# Side-chain substitutions in a minibinder against a zinicin-like metallopeptidase

The target was a zinicin-like metallopeptidase from Peptococcus, or possibly one domain of it.

Target sequence: MAFPDIDEVQEMLEAACEEIPAAFYDELNLGIHLEPQVYLHPEGHGDLYILGQYSVSMIGSQISIYYGSFARVFAHADRAQVAREVRDTLLHEFRHHMEHRAGERDLEIEDELEMAAYHHEYAKRIGD

Starting binder sequence: MSLDPDSLVTIILIVLDENGNYVYSVEFEVPASEFTPEVRRRAREMAERIREETGSEVRIAVRL

Structure prediction before any mutation:
Amino acid sequence: MAFPDIDEVQEMLEAACEEIPAAFYDELNLGIHLEPQVYLHPEGHGDLYILGQYSVSMIGSQISIYYGSFARVFAHADRAQVAREVRDTLLHEFRHHMEHRAGERDLEIEDELEMAAYHHEYAKRIGD
Amino acid sequence: MSLDPDSLVTIILIVLDENGNYVYSVEFEVPASEFTPEVRRRAREMAERIREETGSEVRIAVRL
Repeated sequence: MAFPDIDEVQEMLEAACEEIPAAFYDELNLGIHLEPQVYLHPEGHGDLYILGQYSVSMIGSQISIYYGSFARVFAHADRAQVAREVRDTLLHEFRHHMEHRAGERDLEIEDELEMAAYHHEYAKRIGD
Repeated sequence: MSLDPDSLVTIILIVLDENGNYVYSVEFEVPASEFTPEVRRRAREMAERIREETGSEVRIAVRL
């Protein structure tokens, strides 16, 4: 059985997206992208495939899912397995988005407490 | 952009049979701060051990 084409994997990704509560998409302004290419880790000696990545930059936050990497790694997996791996990868990247949002909120709360109380307690999410 | 140091990265070893068909995968998580060349090397060594012991093909993937 041939590996699903990119349009079929896009459908799997969209189905996974429908199960994510709308509020989770807040601040994900650059969206979710299914990229056609294989993405090899630059320090991986050509043998470490990146399936997904959450990115934050000056222009926003985005999730990238790499079709080419799935095709290389899950060759000949049945469609149900491919769909599960796509879903698990998407959820993994959404966790980073939620962690990022929570960390920014914790930092804002710390600033407010410092103004009110002159004391500071740490927030683990954004750093020390 | 780099992840929070405490955020988890998932490393996946994908085991394929002699015909290239998917059999199973093994997943483990490490903090982003610990996703170092040493950890990547150990993942590669684990894959090589599986290849040697079972004759299987093994692919290595990561969810960053």

All structures and binding outcomes described here were predicted by a model rather than measured.

## The binder's C-terminus and loops

In the first round, Y22K+L64F was expected to reduce affinity relative to the starting sequence. Binder Y22 had rested against target A77 and Q81, whereas lysine found no steady partner. At the C-terminus, F64 preserved leucine's contacts with target I50 and Q53 and reached H41 as well, but binder L8 lost its backbone hydrogen bond to target H92. Either substitution could have been responsible.

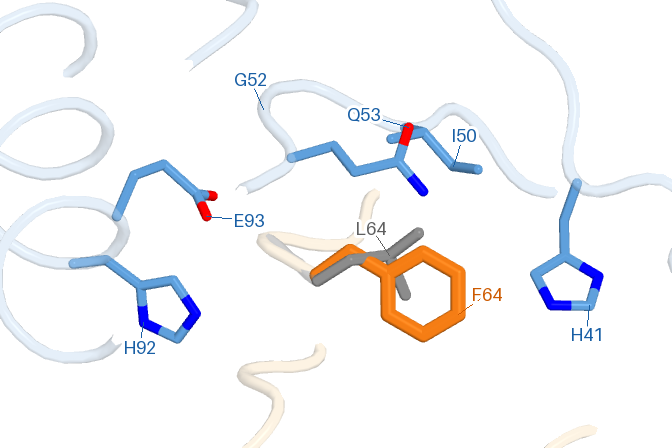
L64F near target H41, I50 and Q53, with the old side chain gray, the new one orange and target residues blue. Throughout, dashed lines are the polar contacts of just the one model drawn; the text follows the consensus of the predictions, so the two can differ.

L3V+Y22M also underperformed in silico. The binder's residue 3 moved from target H96 to Y54, and methionine at 22 kept Q81 but not A77. Both replacements were hydrophobic, so shape may have mattered more than polarity.

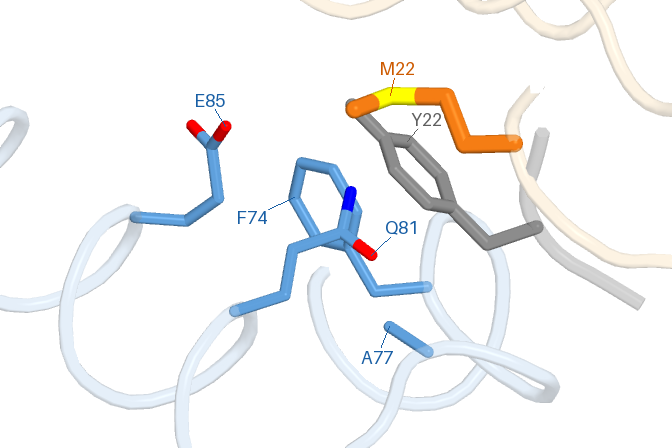
Y22M beside target F74, A77 and Q81.

By the model, S25G+L64A was less likely to bind. Binder S25 had only grazed target E85, and glycine made no steady contact. A64 retained the backbone hydrogen bonds to target G52, H92 and H96 but was too short to reach I50 and Q53. That lost packing was a plausible cost, although glycine may also have loosened the binder's second strand.

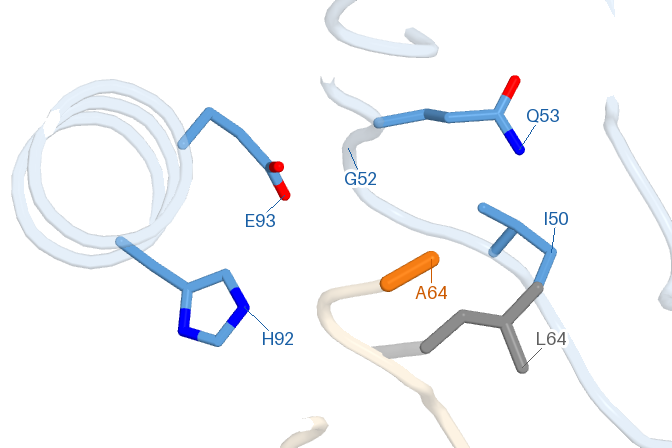
L64A with target I50, G52, Q53 and H92.

## The paired strand and its neighbors

Y22H+R63H was expected to reduce affinity sharply. R63, on the binder's third strand, had formed a salt bridge with target E85 and lain against D88. Histidine kept the hydrogen bonds to T89 and H92 and touched L51, but engaged neither acid, as might be expected of a shorter, mostly neutral side chain. Binder H22 also barely reached target Q81, so the penalty could not be assigned to position 63 alone.

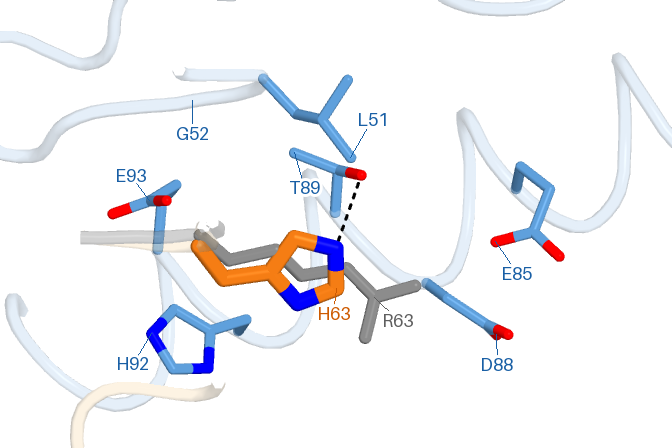
R63H among target E85, D88, T89 and H92.

M1I+V62Y underperformed by a wide margin in silico. The binder's first residue only brushed target V56 in either form. Y62 kept valine's backbone pairing with target Y49 and L51 and its packing against L48 and I50, and added H41. Despite this, and a new salt bridge from binder E29 to target R95, binder L8 and L64 both lost backbone hydrogen bonds to target H92. The bulky ring may have shifted the binder in its site.

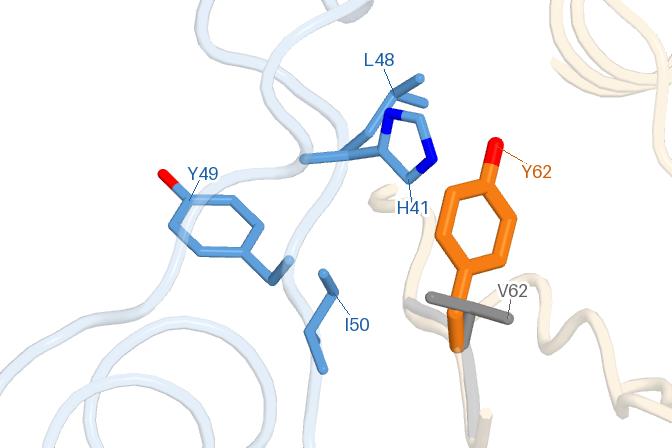
V62Y against target H41, L48, Y49 and I50.

With L16E+I60E, the model made binding far less likely and could not place the binder reliably. Binder I60 had leaned on target L48 while pairing with the Y49 backbone, and binder L16 had lightly touched target V73. Glutamate probably suited these hydrophobic surroundings poorly, and at 60 it would also have lain near the negative charge of target D47.

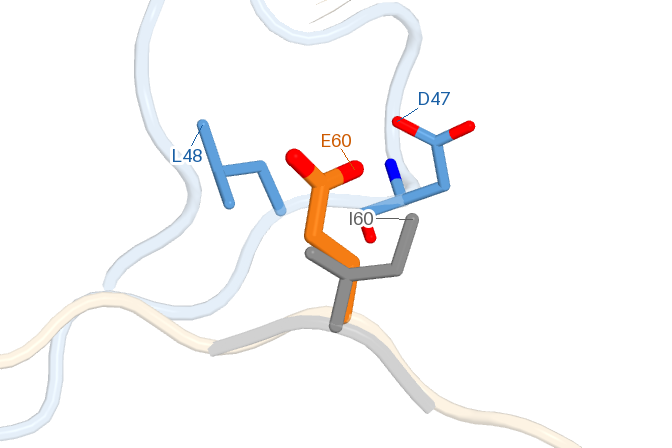
I60E laid onto the earlier design's pose, beside target D47 and L48.

The next round, L8W+I12V, was expected to weaken binding. On the binder's first strand, W8 kept the backbone hydrogen bond to target H92, added one to H96 and lay against R95. However, binder S7 lost its hydrogen bond to target E99, and V12 gave up isoleucine's faint contact with target L51. Tryptophan's extra contacts were evidently no guarantee of a better design.

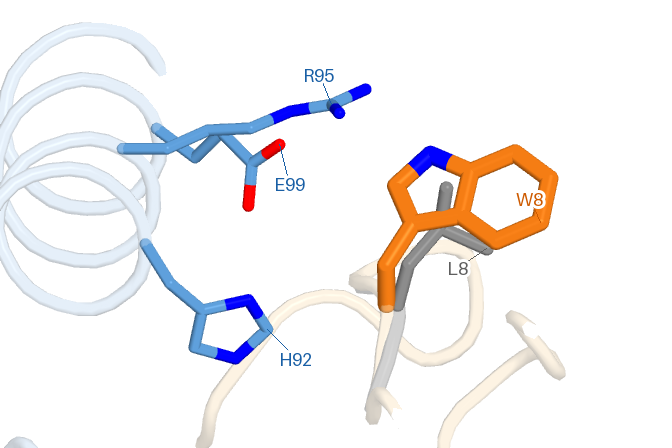
L8W near target H92, R95 and E99.

Y22W+R40K underperformed the parent sequence in silico. In the binder's helix, lysine reproduced arginine's salt bridge with target E43 and its packing on H41 and L48, while W22 held Q81 without A77. Elsewhere, binder R44 lost its salt bridge with target D47, and binder V62 came away from target I50. Even these conservative substitutions appeared to disturb neighboring contacts.

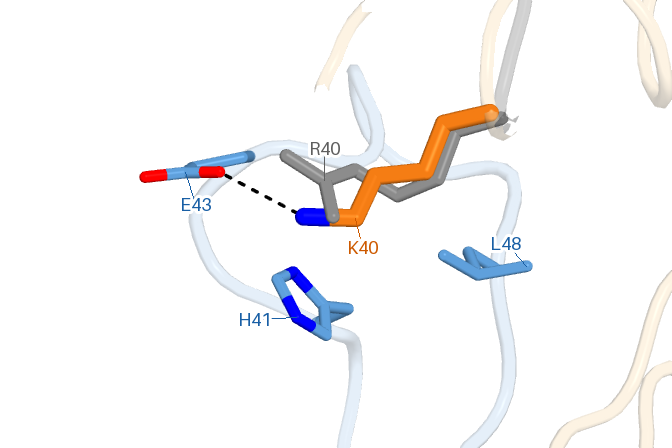
R40K with target H41, E43 and L48.

A large loss of affinity was predicted for I14K+L64P, which yielded no dependable binding arrangement. Lysine put a charge where binder I14 had covered the hydrophobic target residues V73 and F74. Proline, lacking an amide hydrogen, could have disrupted the bond between the binder's last residue and the target G52 backbone. Either might have sufficed.

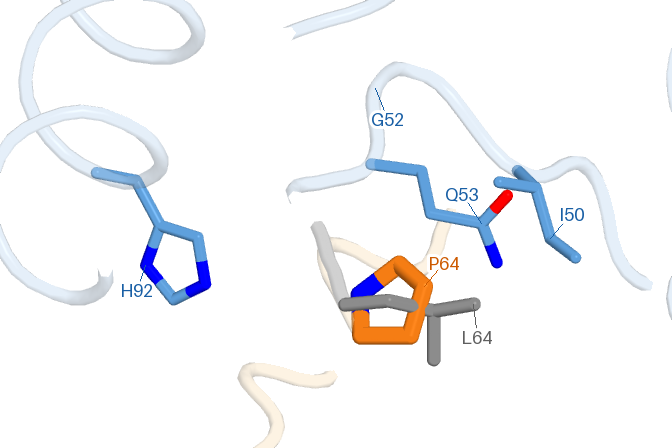
L64P beside target I50, G52, Q53 and H92.

## The rim of the site and the binder's helix

G20N+R59E performed about as well as the parent sequence in silico and was not retained. Binder residue 20 went from brushing target H76 to packing and hydrogen bonding with it, while binder T10 lost its hydrogen bond to target H92. E59 lay against target V73 just as arginine had, suggesting that this contact depended little on charge.

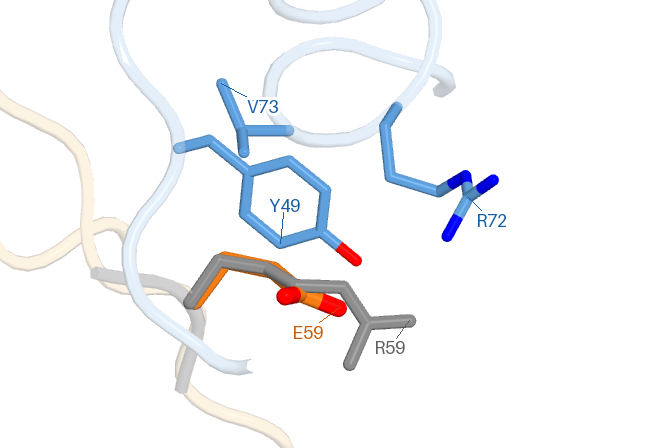
R59E near target Y49, R72 and V73.

R40I+I60L was expected to enhance affinity and became the new parent sequence. Binder I40 gave up the salt bridge with target E43 and the contact with H41, but packed against E43 and L48. Binder L60 kept both its backbone pairing with target Y49 and its hold on L48, and also reached D47. Hydrophobic packing around L48 may have been worth more than a salt bridge, although neither substitution was tested alone.

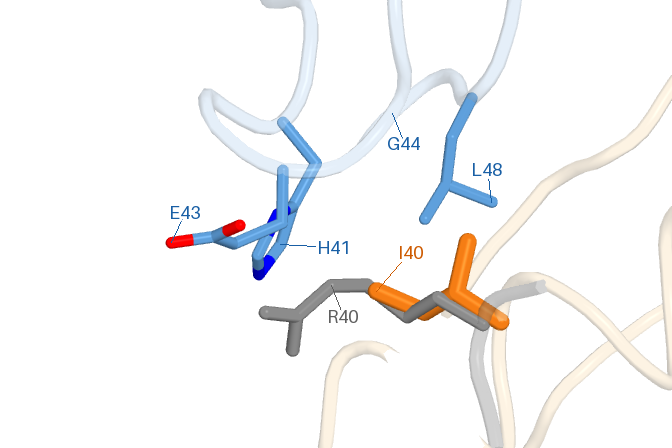
R40I with target H41, E43, G44 and L48.

Made on this new parent sequence, L8P+L16N was far less likely to bind, by the model, and no reliable complex emerged. The two binder leucines had made only faint contacts, L8 with target H92 and H96 and L16 with target V73. The contacts therefore explained little. Proline and asparagine both favor strands less than leucine does, and may have destabilized the binder's first strand.

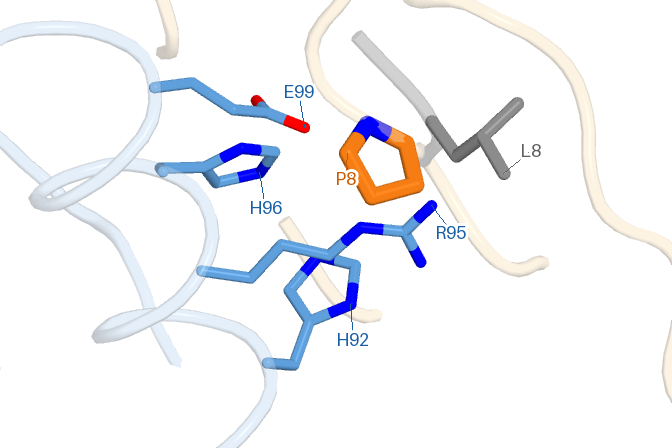
L8P laid onto the earlier design's pose, near target H92, R95, H96 and E99.

R44M+L60A left the expected affinity essentially unchanged and was set aside. Binder R44 had bonded to the target G44 backbone, packed on H45 and formed a salt bridge with D47, whereas methionine merely rested against D47. A60 lost its side-chain packing but still paired with target Y49. New contacts from binder P37 to target E43 and from binder A61 to target V73 may have compensated.

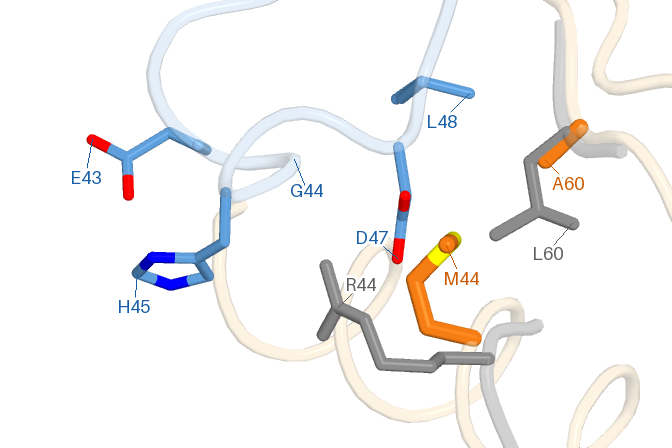
R44M+L60A along target E43, G44, H45, D47 and L48.

M1S+R44E outperformed the parent sequence in silico and replaced it. Serine removed the binder's slight N-terminal contact with target S55 and V56. Binder E44 hydrogen bonded to both the backbone and the side chain of target H45, and binder I40 now reached target H41. These gains may have outweighed the exchange of a salt bridge for like charges near target D47, though a contribution from M1S could not be excluded.

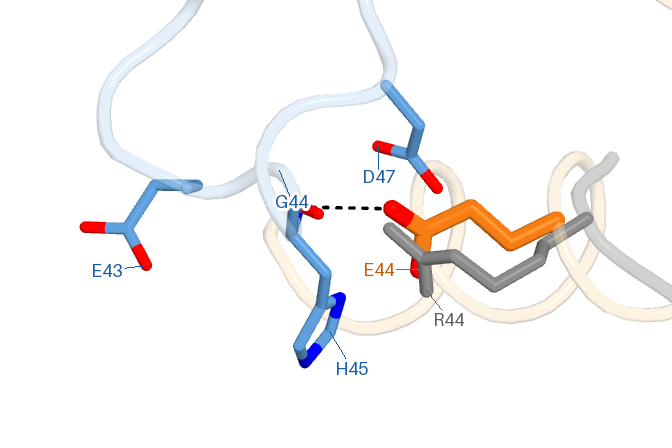
R44E beside target E43, G44, H45 and D47.

## The binder's first strand

Against the updated parent sequence, T10V+I12L was expected to reduce affinity severely, and the model found no convincing placement. Binder T10 had barely met target H92, and binder I12 had only skimmed target L51 and E85. Such light contacts did not account for so large an effect, which may instead have involved packing within the binder.

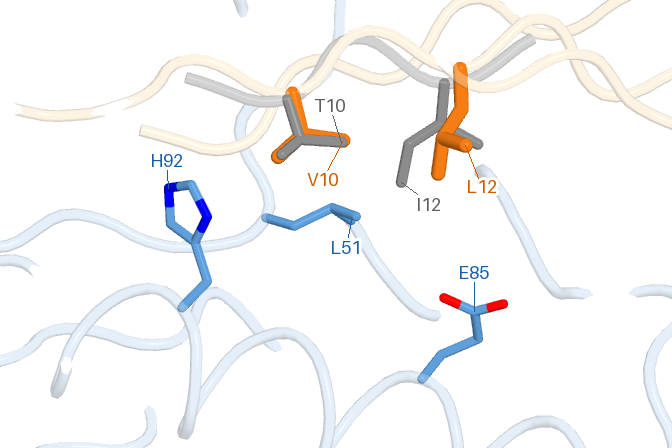
T10V+I12L laid onto the earlier design's pose, near target L51, E85 and H92.

L8P+F28H likewise fell far short of the parent sequence in silico. The backbone hydrogen bond from binder residue 8 switched from target H92 to H96, and across the interface the helix residues I40 and E44 loosened their hold on target H41 and H45. Binder residue 28 had no steady target contact in either form, so any effect there was probably indirect. Both variants containing L8P fared very poorly, which implicated proline without isolating it.

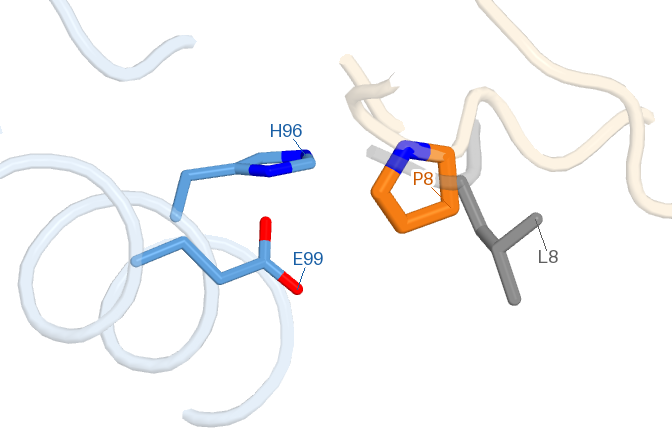
L8P with target H96 and E99.

## The interface as a whole

The best design carried M1S+R40I+R44E+I60L. It was expected to bind more tightly than the starting sequence, and its interface was predicted with confidence.

Final binder sequence: SSLDPDSLVTIILIVLDENGNYVYSVEFEVPASEFTPEVIRRAEEMAERIREETGSEVRLAVRL

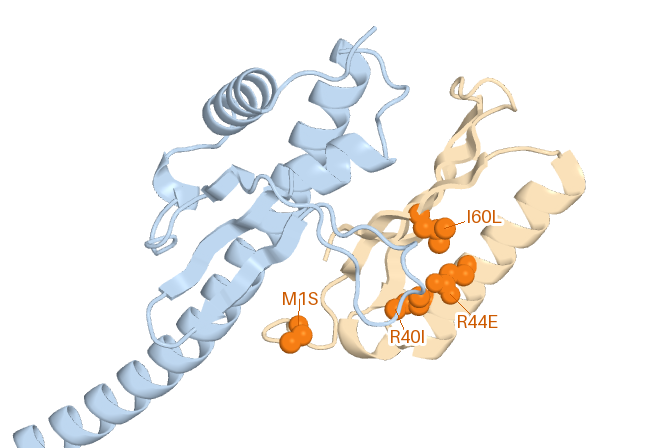
The final complex, with the target pale blue, the binder pale orange and the side chains that differ from the start shown as orange spheres.

The predictions favored a binder whose third strand paired, through residues 60, 62 and 64, with the backbone of target Y49, L51 and G52. On that strand they favored a compact valine at 62 against target L48 and I50, arginine at 63 reaching target E85, and leucine at 64 against target I50 and Q53. Position 60 accommodated leucine, isoleucine or alanine. Nearby, the preferred designs kept a hydrophobic binder I14 on target V73 and F74, tyrosine at binder position 22, and binder S7 and L8 hydrogen bonded to target E99 and H92.

At the target loop spanning H41 to L48, the predictions favored hydrophobic packing from binder position 40 and a hydrogen-bonding partner for target H45, such as glutamate, at position 44. Neither original salt bridge to this loop appeared necessary. Because substitutions came in pairs, the warnings remained inferences: the model disfavored designs with charge at binder positions 14, 16 or 60, proline at 8 or 64, aromatic bulk at 8, 62 or 64, histidine in place of R63, or even the mild changes tried together at 10 and 12.